# Fitting an antibody to a methyltransferase-like protein

A surface that mixes arginines with aromatic rings poses two chemical problems. Its charges need partners when they leave water, while its rings need close, largely nonpolar packing. The site considered here, on a bacterial methylated-DNA-protein-cysteine methyltransferase-like protein, presents both to an antibody Fv.

Target sequence: MTNDTSFYENVYKIVRQIPKGSVATYGLIAHWLGSQRASRAVGWALRAAPSGIPAHRVVKKDGTLAHAGVFGGEDFQRGWLEKEGVTFDQEGKVNMEHHVWPGPDDG

Starting Fv: VH: QVQLQQPGTELVNPGASLKMSCKTSGYTSDDDAMHWVKQTPGQGLEWIGAIDFESSFTSYSQKFKGKATLTTDTSSSTAYMQLSSLTSEDSAVYYCAREEDDVIEYWGQGTSVTVSS VL: QIVLTQSPSSLAVSVGEKVTLSCKSSQSLLNEDLKQNYLAWYQQKSGRSPKLLLHWGSIRDSGVPDRFTGSGSGTDFTLTISSVKAEDLAVYYCQQYRGITDTFGGGTKLEIK

The two are predicted to dock like this:
Amino acid sequence: MTNDTSFYENVYKIVRQIPKGSVATYGLIAHWLGSQRASRAVGWALRAAPSGIPAHRVVKKDGTLAHAGVFGGEDFQRGWLEKEGVTFDQEGKVNMEHHVWPGPDDG
Amino acid sequence: QVQLQQPGTELVNPGASLKMSCKTSGYTSDDDAMHWVKQTPGQGLEWIGAIDFESSFTSYSQKFKGKATLTTDTSSSTAYMQLSSLTSEDSAVYYCAREEDDVIEYWGQGTSVTVSS
Amino acid sequence: QIVLTQSPSSLAVSVGEKVTLSCKSSQSLLNEDLKQNYLAWYQQKSGRSPKLLLHWGSIRDSGVPDRFTGSGSGTDFTLTISSVKAEDLAVYYCQQYRGITDTFGGGTKLEIK
Repeated sequence: MTNDTSFYENVYKIVRQIPKGSVATYGLIAHWLGSQRASRAVGWALRAAPSGIPAHRVVKKDGTLAHAGVFGGEDFQRGWLEKEGVTFDQEGKVNMEHHVWPGPDDG
Repeated sequence: QVQLQQPGTELVNPGASLKMSCKTSGYTSDDDAMHWVKQTPGQGLEWIGAIDFESSFTSYSQKFKGKATLTTDTSSSTAYMQLSSLTSEDSAVYYCAREEDDVIEYWGQGTSVTVSS
Repeated sequence: QIVLTQSPSSLAVSVGEKVTLSCKSSQSLLNEDLKQNYLAWYQQKSGRSPKLLLHWGSIRDSGVPDRFTGSGSGTDFTLTISSVKAEDLAVYYCQQYRGITDTFGGGTKLEIK
């Protein structure tokens, strides 16, 4: 799958740039790659991500963490984000207004 | 309740192509992906590929590249798989299966394909 | 491509016995950062489609009896049935969703004596 592999590597290049204390959404990453509405494909890329890709900084559009409530995975992602300075509302969603990364061009 | 509707049986000639359908009912989200899985008699499950409904982005097993083509029609909540250049080795049950949160959760009842003389 | 190897290929047990089924992966299925294992288990009874039993290595799907438990991490995973019932006659498959493509194990056929 040549195109799938190239897309996955481009996802990783963008996700590596998300700063500590910031988050991005699956849809924003798809948009920045020019692959409109491919947010599910970004999800596939992130589940295949090598160690060291900060996939924990990628959240759902409304600030919900992936796989919330399935097991301790929510606790690990939330705890990690909190240590990086990310704040959460009473529903356990990221305060997106404060933490959304504006994109890779803000070098 | 989510249900996946597949045709029960398909009889086809060698060398032909077959396009089979999988229609989702009881669920309205286009965020999920449809997976396709082959099972030959006496053998295990083989993953063919998956397609994202919204973008039509696809992922294929290397074995099935060039054999299977996945498409969708979001207006009817239907996914399709086309198998090309059919041989007796393509005789199998083909499942569609819908993922939820990265995990294959819901399965169709399967389409039994027989490629015969 | 990630290869899953299941053992044994088949076994027969009596009702009430404990069984363990192995699934070994050629590559780690653990996301070490999130502590998540990308492994699922399915049950398939004769003439029927597969049914999800466990996901994320050890989490039971809704409605699955607690006699089914999953354990292991990384490359070695186990499905345990603590007290087998006659209705557990089936083929059990593991499946990984960590890689670029998904794969299934070859299955373990469980028979009831």

All structures and binding outcomes below are computed predictions, not measurements. Antibody residues carry the prefix VH or VL, and unprefixed residues belong to the target. Numbering runs sequentially along each chain.

At the start, antibody carboxylates pair with Arg40 and Arg47, VH Phe57 lies against the helical residues Phe7, Tyr8, Ala41 and Trp44, and CDR-L1 reaches toward Phe71, Phe76 and Trp80. Each design is made from, and compared with, the best so far, called the incumbent.

## Design 1: VL Asn31 to Gln, VL Asp33 to Gly, VL Gln36 to Ile

With these three CDR-L1 edits, predicted affinity increases. VL Gln31 hydrogen-bonds to the Leu46 backbone, whereas the shorter asparagine had no steady partner. VL Ile36 extends the packing on Phe71 to His67 and Val70, plausibly because a hydrocarbon suits this patch. VL Gly33 gives up the aspartate's bond to the Gly52 backbone and only grazes Trp80. Elsewhere, VH Asp32 and VH Asp52 gain salt bridges to Arg40. The edits share the credit, and all enter the incumbent.

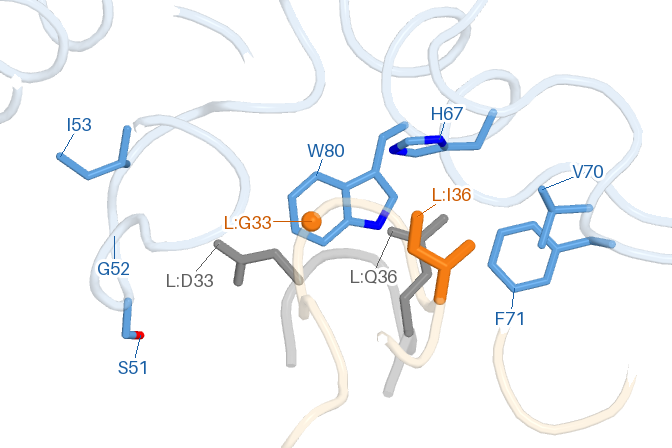
VL Gln36 to Ile and VL Asp33 to Gly near Gly52, His67, Val70, Phe71 and Trp80, with old side chains gray, new ones orange and target residues blue. Throughout, dashed lines are the polar contacts of just the one model drawn; the description keeps to bonds found in a majority of the models.

## Design 2: VH Ser59 to Gly, VL Leu34 to Tyr

Computed binding goes down sharply with this pair. In CDR-H2, glycine removes the serine's hydrogen bond to Asn3. VL Tyr34 bonds to Ala55 and His56 and meets Phe71 and Trp80, but two Arg40 salt bridges and the bond to Leu46 disappear. New local contacts need not improve the whole interface, and the incumbent stays.

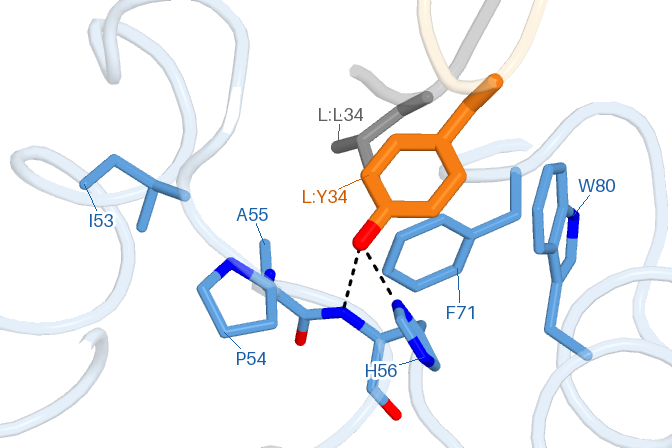
VL Leu34 to Tyr beside Ala55, His56 and Trp80, with the old binder laid onto the new pose.

## Design 3: VH Glu99 to Leu, VL Arg98 to Asn

Predicted binding is far weaker without these two charges. In the incumbent, VH Glu99 of CDR-H3 pairs with Arg40, and VL Arg98 of CDR-L3 bonds to the backbone from Arg47 to Ala49. Leucine cannot form a salt bridge and asparagine has less reach, but the edited antibody cannot be placed reliably, so these explanations remain inferences. Neither edit is kept.

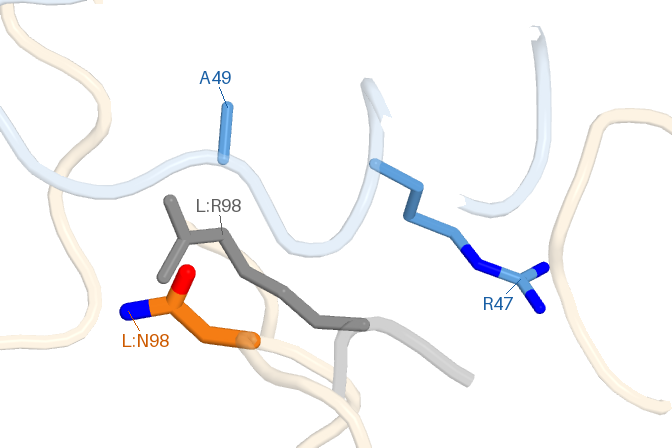
VL Arg98 to Asn beside Arg47 and Ala49.

## Design 4: VH Asp32 to Gln, VL Ile59 to Phe

These edits leave predicted affinity essentially unchanged. In CDR-H1, glutamine forfeits the salt bridge to Arg40. In CDR-L2, phenylalanine rests against Phe71, where isoleucine only brushed Val70. A loss and a gain may cancel, or both may matter little. The incumbent stands.

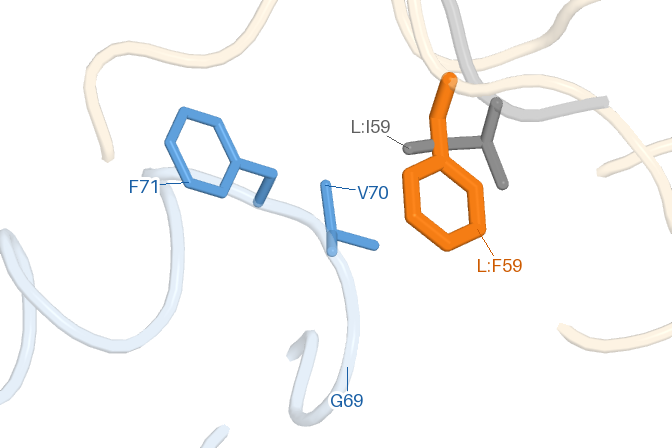
VL Ile59 to Phe near Gly69, Val70 and Phe71.

## Design 5: VH Asp102 to Arg, VL Gly33 to Tyr, VL Ile100 to Leu

This combination is predicted to bind much more weakly and is discarded. VH Asp102 in CDR-H3 had paired with Arg40, VL Gly33 had lain near His56 and Trp80, and VL Ile100 in CDR-L3 had touched Asn3 and Tyr8. No dependable pose emerges. Repulsion between arginines is a reasonable suspect, although crowding by tyrosine or the altered branching of leucine could contribute.

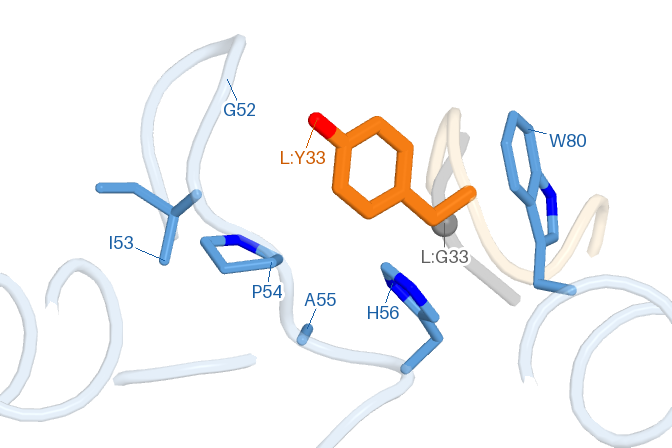
VL Gly33 to Tyr near Gly52, His56 and Trp80.

## Design 6: VH Ser55 to Ala, VL Leu34 to Phe

The antibody bearing both edits is predicted to bind more tightly. VH Ala55 in CDR-H2 keeps the serine's contacts with Arg37 and Ala38. VL Phe34 retains Gln77 and exchanges His56 for Ala55, Ala66 and His67, while nearby VL Glu32 gains a hydrogen bond to Ser51. The broader ring may fill this space better than leucine, although its effect is not isolated. Both edits join the incumbent.

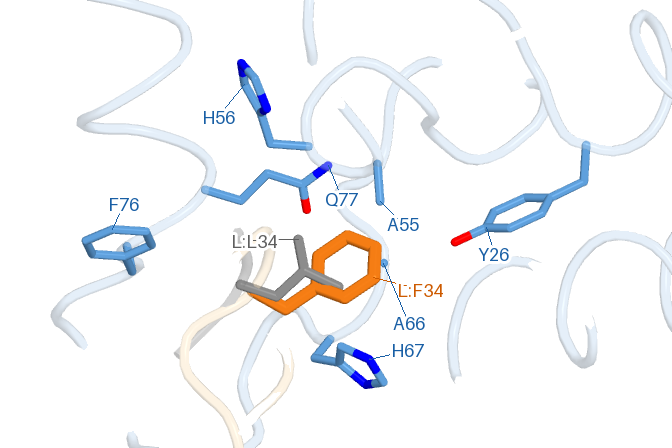
VL Leu34 to Phe among Ala55, His56, Ala66, His67 and Gln77.

## Design 7: VH Glu54 to Phe, VH Ser56 to Gly, VL Gly33 to Asp

Together these edits decrease predicted affinity greatly. The two CDR-H2 positions remain marginal, skimming Arg37 and Met1 respectively. The restored VL Asp33 contacts Ser51 and bonds to the Gly52 backbone, but VL Gln31 loses Leu46 and Arg47, and VL Glu32 loses its bond to Ser51. Glycine may allow a loop shape that serves its neighbors. The incumbent is retained.

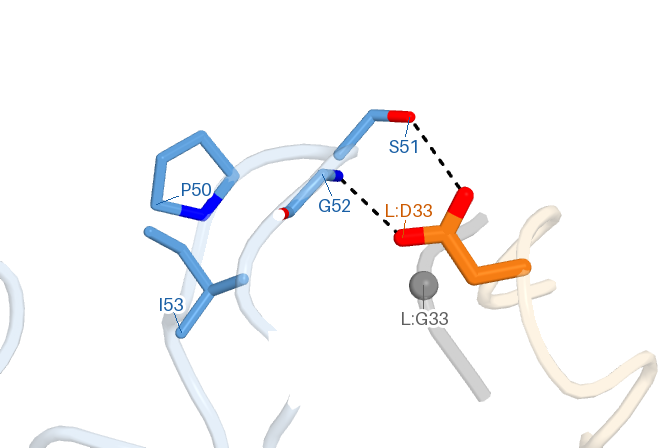
VL Gly33 to Asp near Ser51 and Gly52, with the old binder superimposed on the new pose.

## Design 8: VL Gly33 to Asp, VL Phe34 to Leu, VL Ile36 to Gln

Restoring these three starting residues is predicted to destabilize the complex substantially. VL Asp33 meets Trp80, VL Leu34 returns to His56 at the expense of Ala55, Ala66 and His67, and VL Gln36 replaces packing across His67, Val70 and Phe71 with a bond to the His67 backbone. The result supports the incumbent's three residues as a group, and they stay.

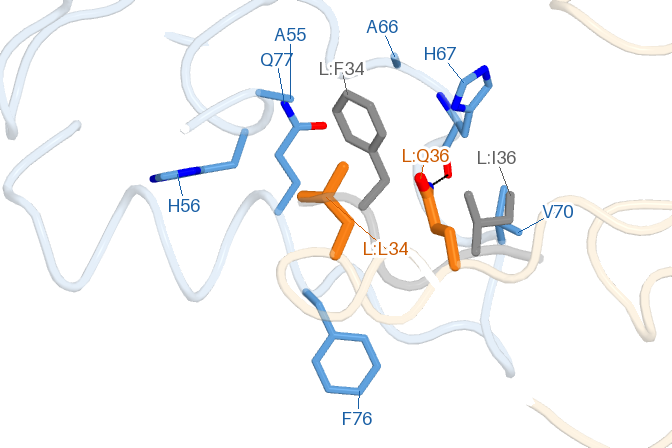
VL Phe34 to Leu and VL Ile36 to Gln near Ala55, His56, His67 and Val70.

## Design 9: VH Phe57 to Ile, VL Ile36 to Thr

With these smaller side chains, computed binding goes down steeply. VH Phe57 in CDR-H2 had spanned the target's amino terminus, Phe7, Tyr8, Ala41 and Trp44, while VL Ile36 had covered the Val70 patch. The new complex has no trustworthy geometry, but weakening two nonpolar contacts at once is a plausible cause. Both edits are dropped.

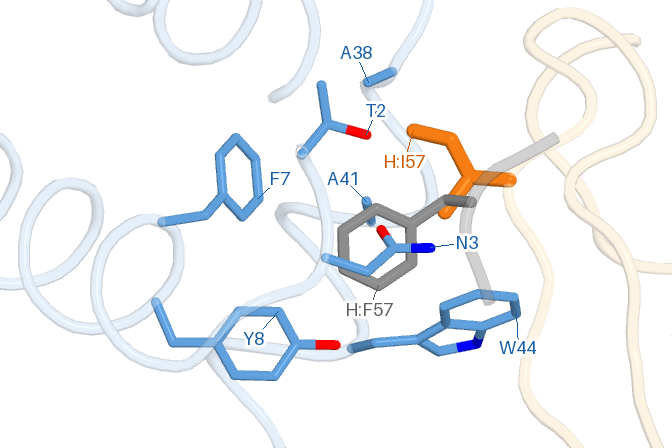
VH Phe57 to Ile among Phe7, Tyr8, Ala41 and Trp44.

## Design 10: VH Ser59 to Gly, VL Glu32 to Pro, VL Ile36 to Glu

Predicted binding is much weaker with this set, so the incumbent remains. VH Gly59 loses Asn3. VL Pro32 still touches Ser51 but lacks the glutamate's hydrogen bonds to Ser51 and Gly52. VL Glu36 loses Val70 and puts a charge against Phe71, probably at a cost in desolvation. Any of these changes could contribute.

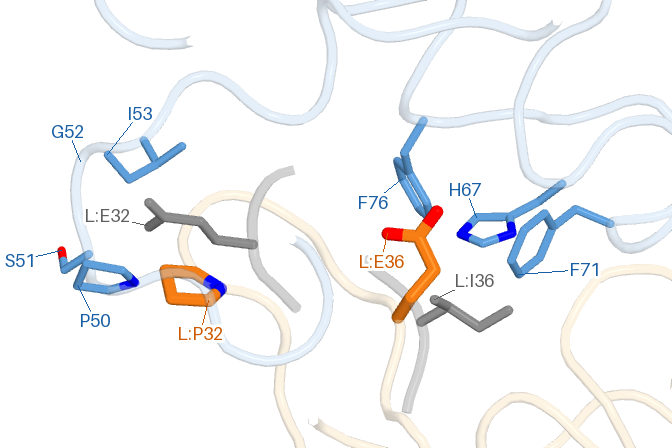
VL Glu32 to Pro and VL Ile36 to Glu near Ser51, Gly52, His67 and Phe71.

## Design 11: VH Asp32 to Thr, VL Lys35 to Gly, VL Tyr97 to Phe

Computed binding holds about level after these edits. VH Thr32 loses the Arg40 salt bridge, and VL Gly35 in CDR-L1 gives up most contact with Phe76. In CDR-L3, VL Phe97 lies against Arg47 in place of a backbone hydrogen bond. The lost contacts seem dispensable, though new ones elsewhere with Trp44 and Leu46 may compensate. Nothing is carried forward.

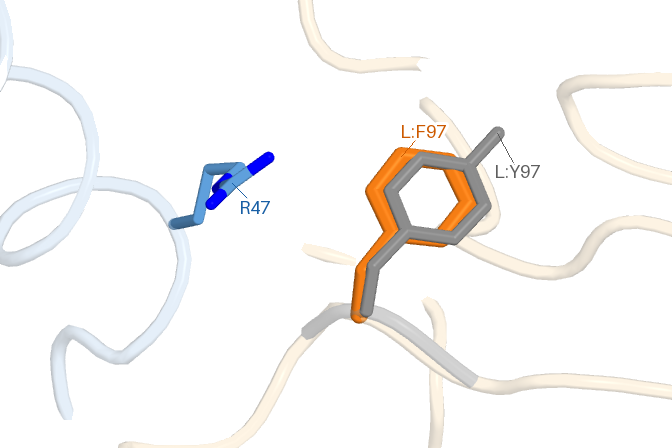
VL Tyr97 to Phe beside Arg47.

## Design 12: VH Ala55 to Trp, VL Gln31 to Val

This pair brings a large decrease in predicted affinity and is rejected. VH Trp55 adds the target's Gln36 to its contacts with Arg37 and Ala38. VL Val31, short and nonpolar, loses the bond to Leu46 and most contact with Arg47. That loss may explain the result, but a penalty for the bulky indole cannot be excluded.

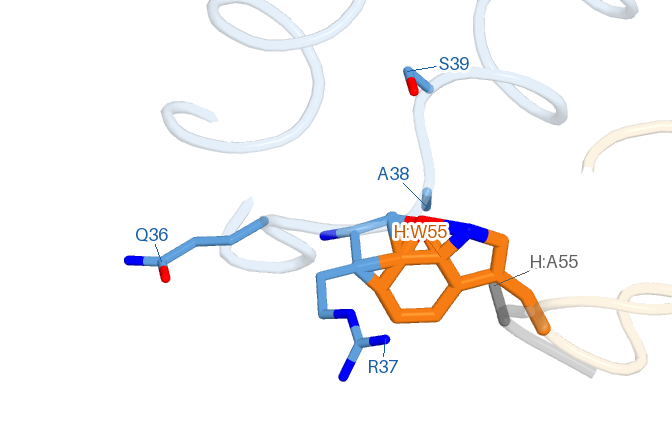
VH Ala55 to Trp beside the target's Gln36, Arg37 and Ala38.

## Design 13: VH Phe57 to His, VH Thr58 to Leu, VL Ile36 to Leu

These three edits are predicted to destabilize the complex severely, and none is kept. Histidine offers a smaller, more polar ring to the aromatic cluster around Trp44. VH Thr58 had bonded to the backbone of Met1 and Asn3, and VL Leu36 changes the branching presented to Val70. The resulting pose is too uncertain to show which contacts survive.

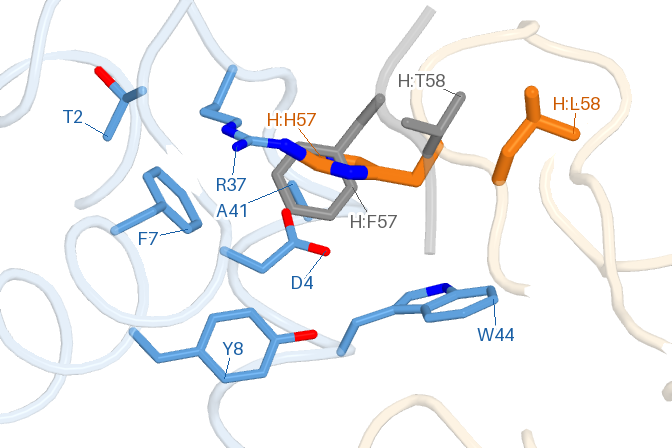
VH Phe57 to His and VH Thr58 to Leu near Thr2, Phe7, Tyr8 and Trp44.

## Design 14: VH Asp31 to Asn, VH Thr58 to Ile

Predicted affinity is about the same with both edits. VH Asn31 in CDR-H1 loses its salt bridge to Arg40 but keeps its backbone hydrogen bond there. VH Ile58 likewise preserves backbone pairing with Met1 and Asn3, and it touches Thr2. Main-chain bonds can outlast a side-chain change, which may explain the tolerance. The incumbent is unchanged.

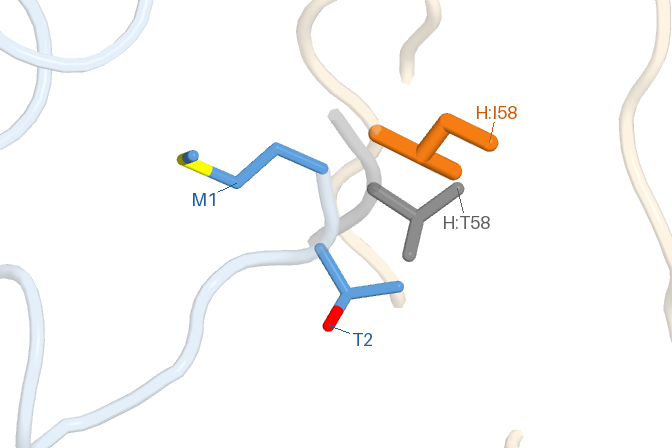
VH Thr58 to Ile beside Met1 and Thr2.

## Design 15: VH Phe57 to Asp, VL Phe34 to Tyr, VL Ile100 to Tyr

This design is predicted to bind far more weakly and is set aside. The pose shifts, and VH Asp57 leaves the aromatic cluster for Ala38. VL Tyr34 trades the phenylalanine's packing for His56 and Trp80 and bonds to the backbone of Ile53, Ala55 and His56. VL Tyr100 keeps Tyr8 and exchanges Asn3 for Trp44. As in design 2, VL Gln31 loses Leu46, suggesting that the VL Tyr34 hydroxyl may draw CDR-L1 out of position.

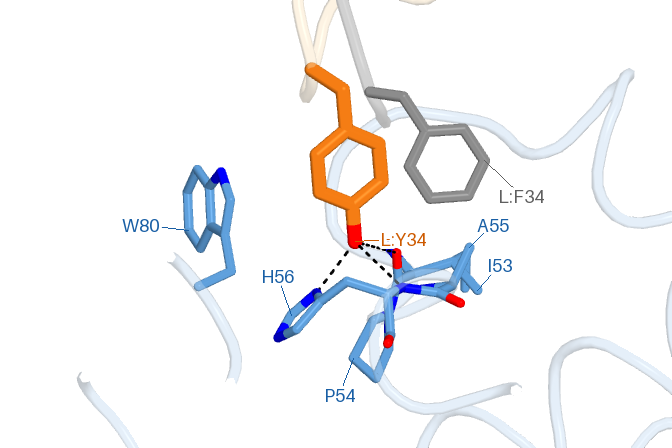
VL Phe34 to Tyr near Ile53, Ala55, His56 and Trp80, with the old binder laid onto the new pose.

## The resulting antibody

Design 6 is the best overall, with far stronger predicted binding than the start. It carries VH Ser55 to Ala, VL Asn31 to Gln, VL Asp33 to Gly, VL Leu34 to Phe and VL Gln36 to Ile, and its interface is modelled with confidence.

Final Fv: VH: QVQLQQPGTELVNPGASLKMSCKTSGYTSDDDAMHWVKQTPGQGLEWIGAIDFEASFTSYSQKFKGKATLTTDTSSSTAYMQLSSLTSEDSAVYYCAREEDDVIEYWGQGTSVTVSS VL: QIVLTQSPSSLAVSVGEKVTLSCKSSQSLLQEGFKINYLAWYQQKSGRSPKLLLHWGSIRDSGVPDRFTGSGSGTDFTLTISSVKAEDLAVYYCQQYRGITDTFGGGTKLEIK

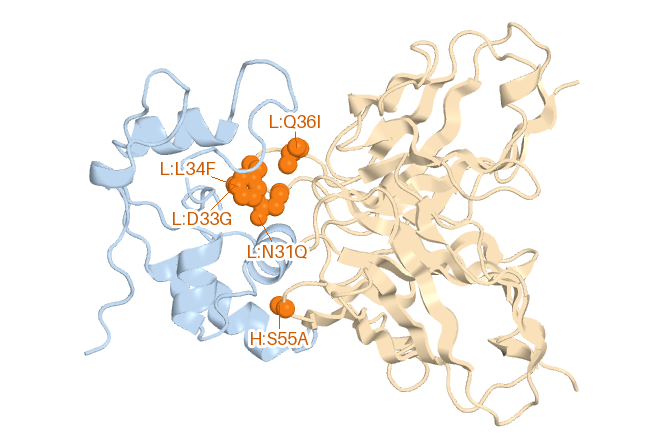
The final complex, with the target pale blue, the antibody pale orange and side chains that differ from the start as orange spheres.

## What this target wants from a binder

The predictions favor carboxylates facing the arginines: VH Asp52, VH Glu99 and VH Asp102 at Arg40, and VL Asp102 at Arg47, with VL Arg98 bonding to the adjacent backbone. The charge of either VH Asp31 or VH Asp32 appears expendable.

They also favor nonpolar packing around these charges. VH Phe57 covers Phe7, Tyr8 and Trp44, VL Phe34 sits between Ala55 and His67, and VL Ile36 covers Val70 and Phe71. Polar side chains at VL Gln31, VL Glu32 and VH Ser59 supply hydrogen bonds, while VL Gly33 and VH Ala55 stay small.

Because the edits come in groups, each warning is provisional. The predictions argue against removing or reversing the CDR-H3 charges that meet Arg40, replacing VH Phe57, enlarging VL Gly33, adding a hydroxyl to VL Phe34, or making VL Ile36 polar.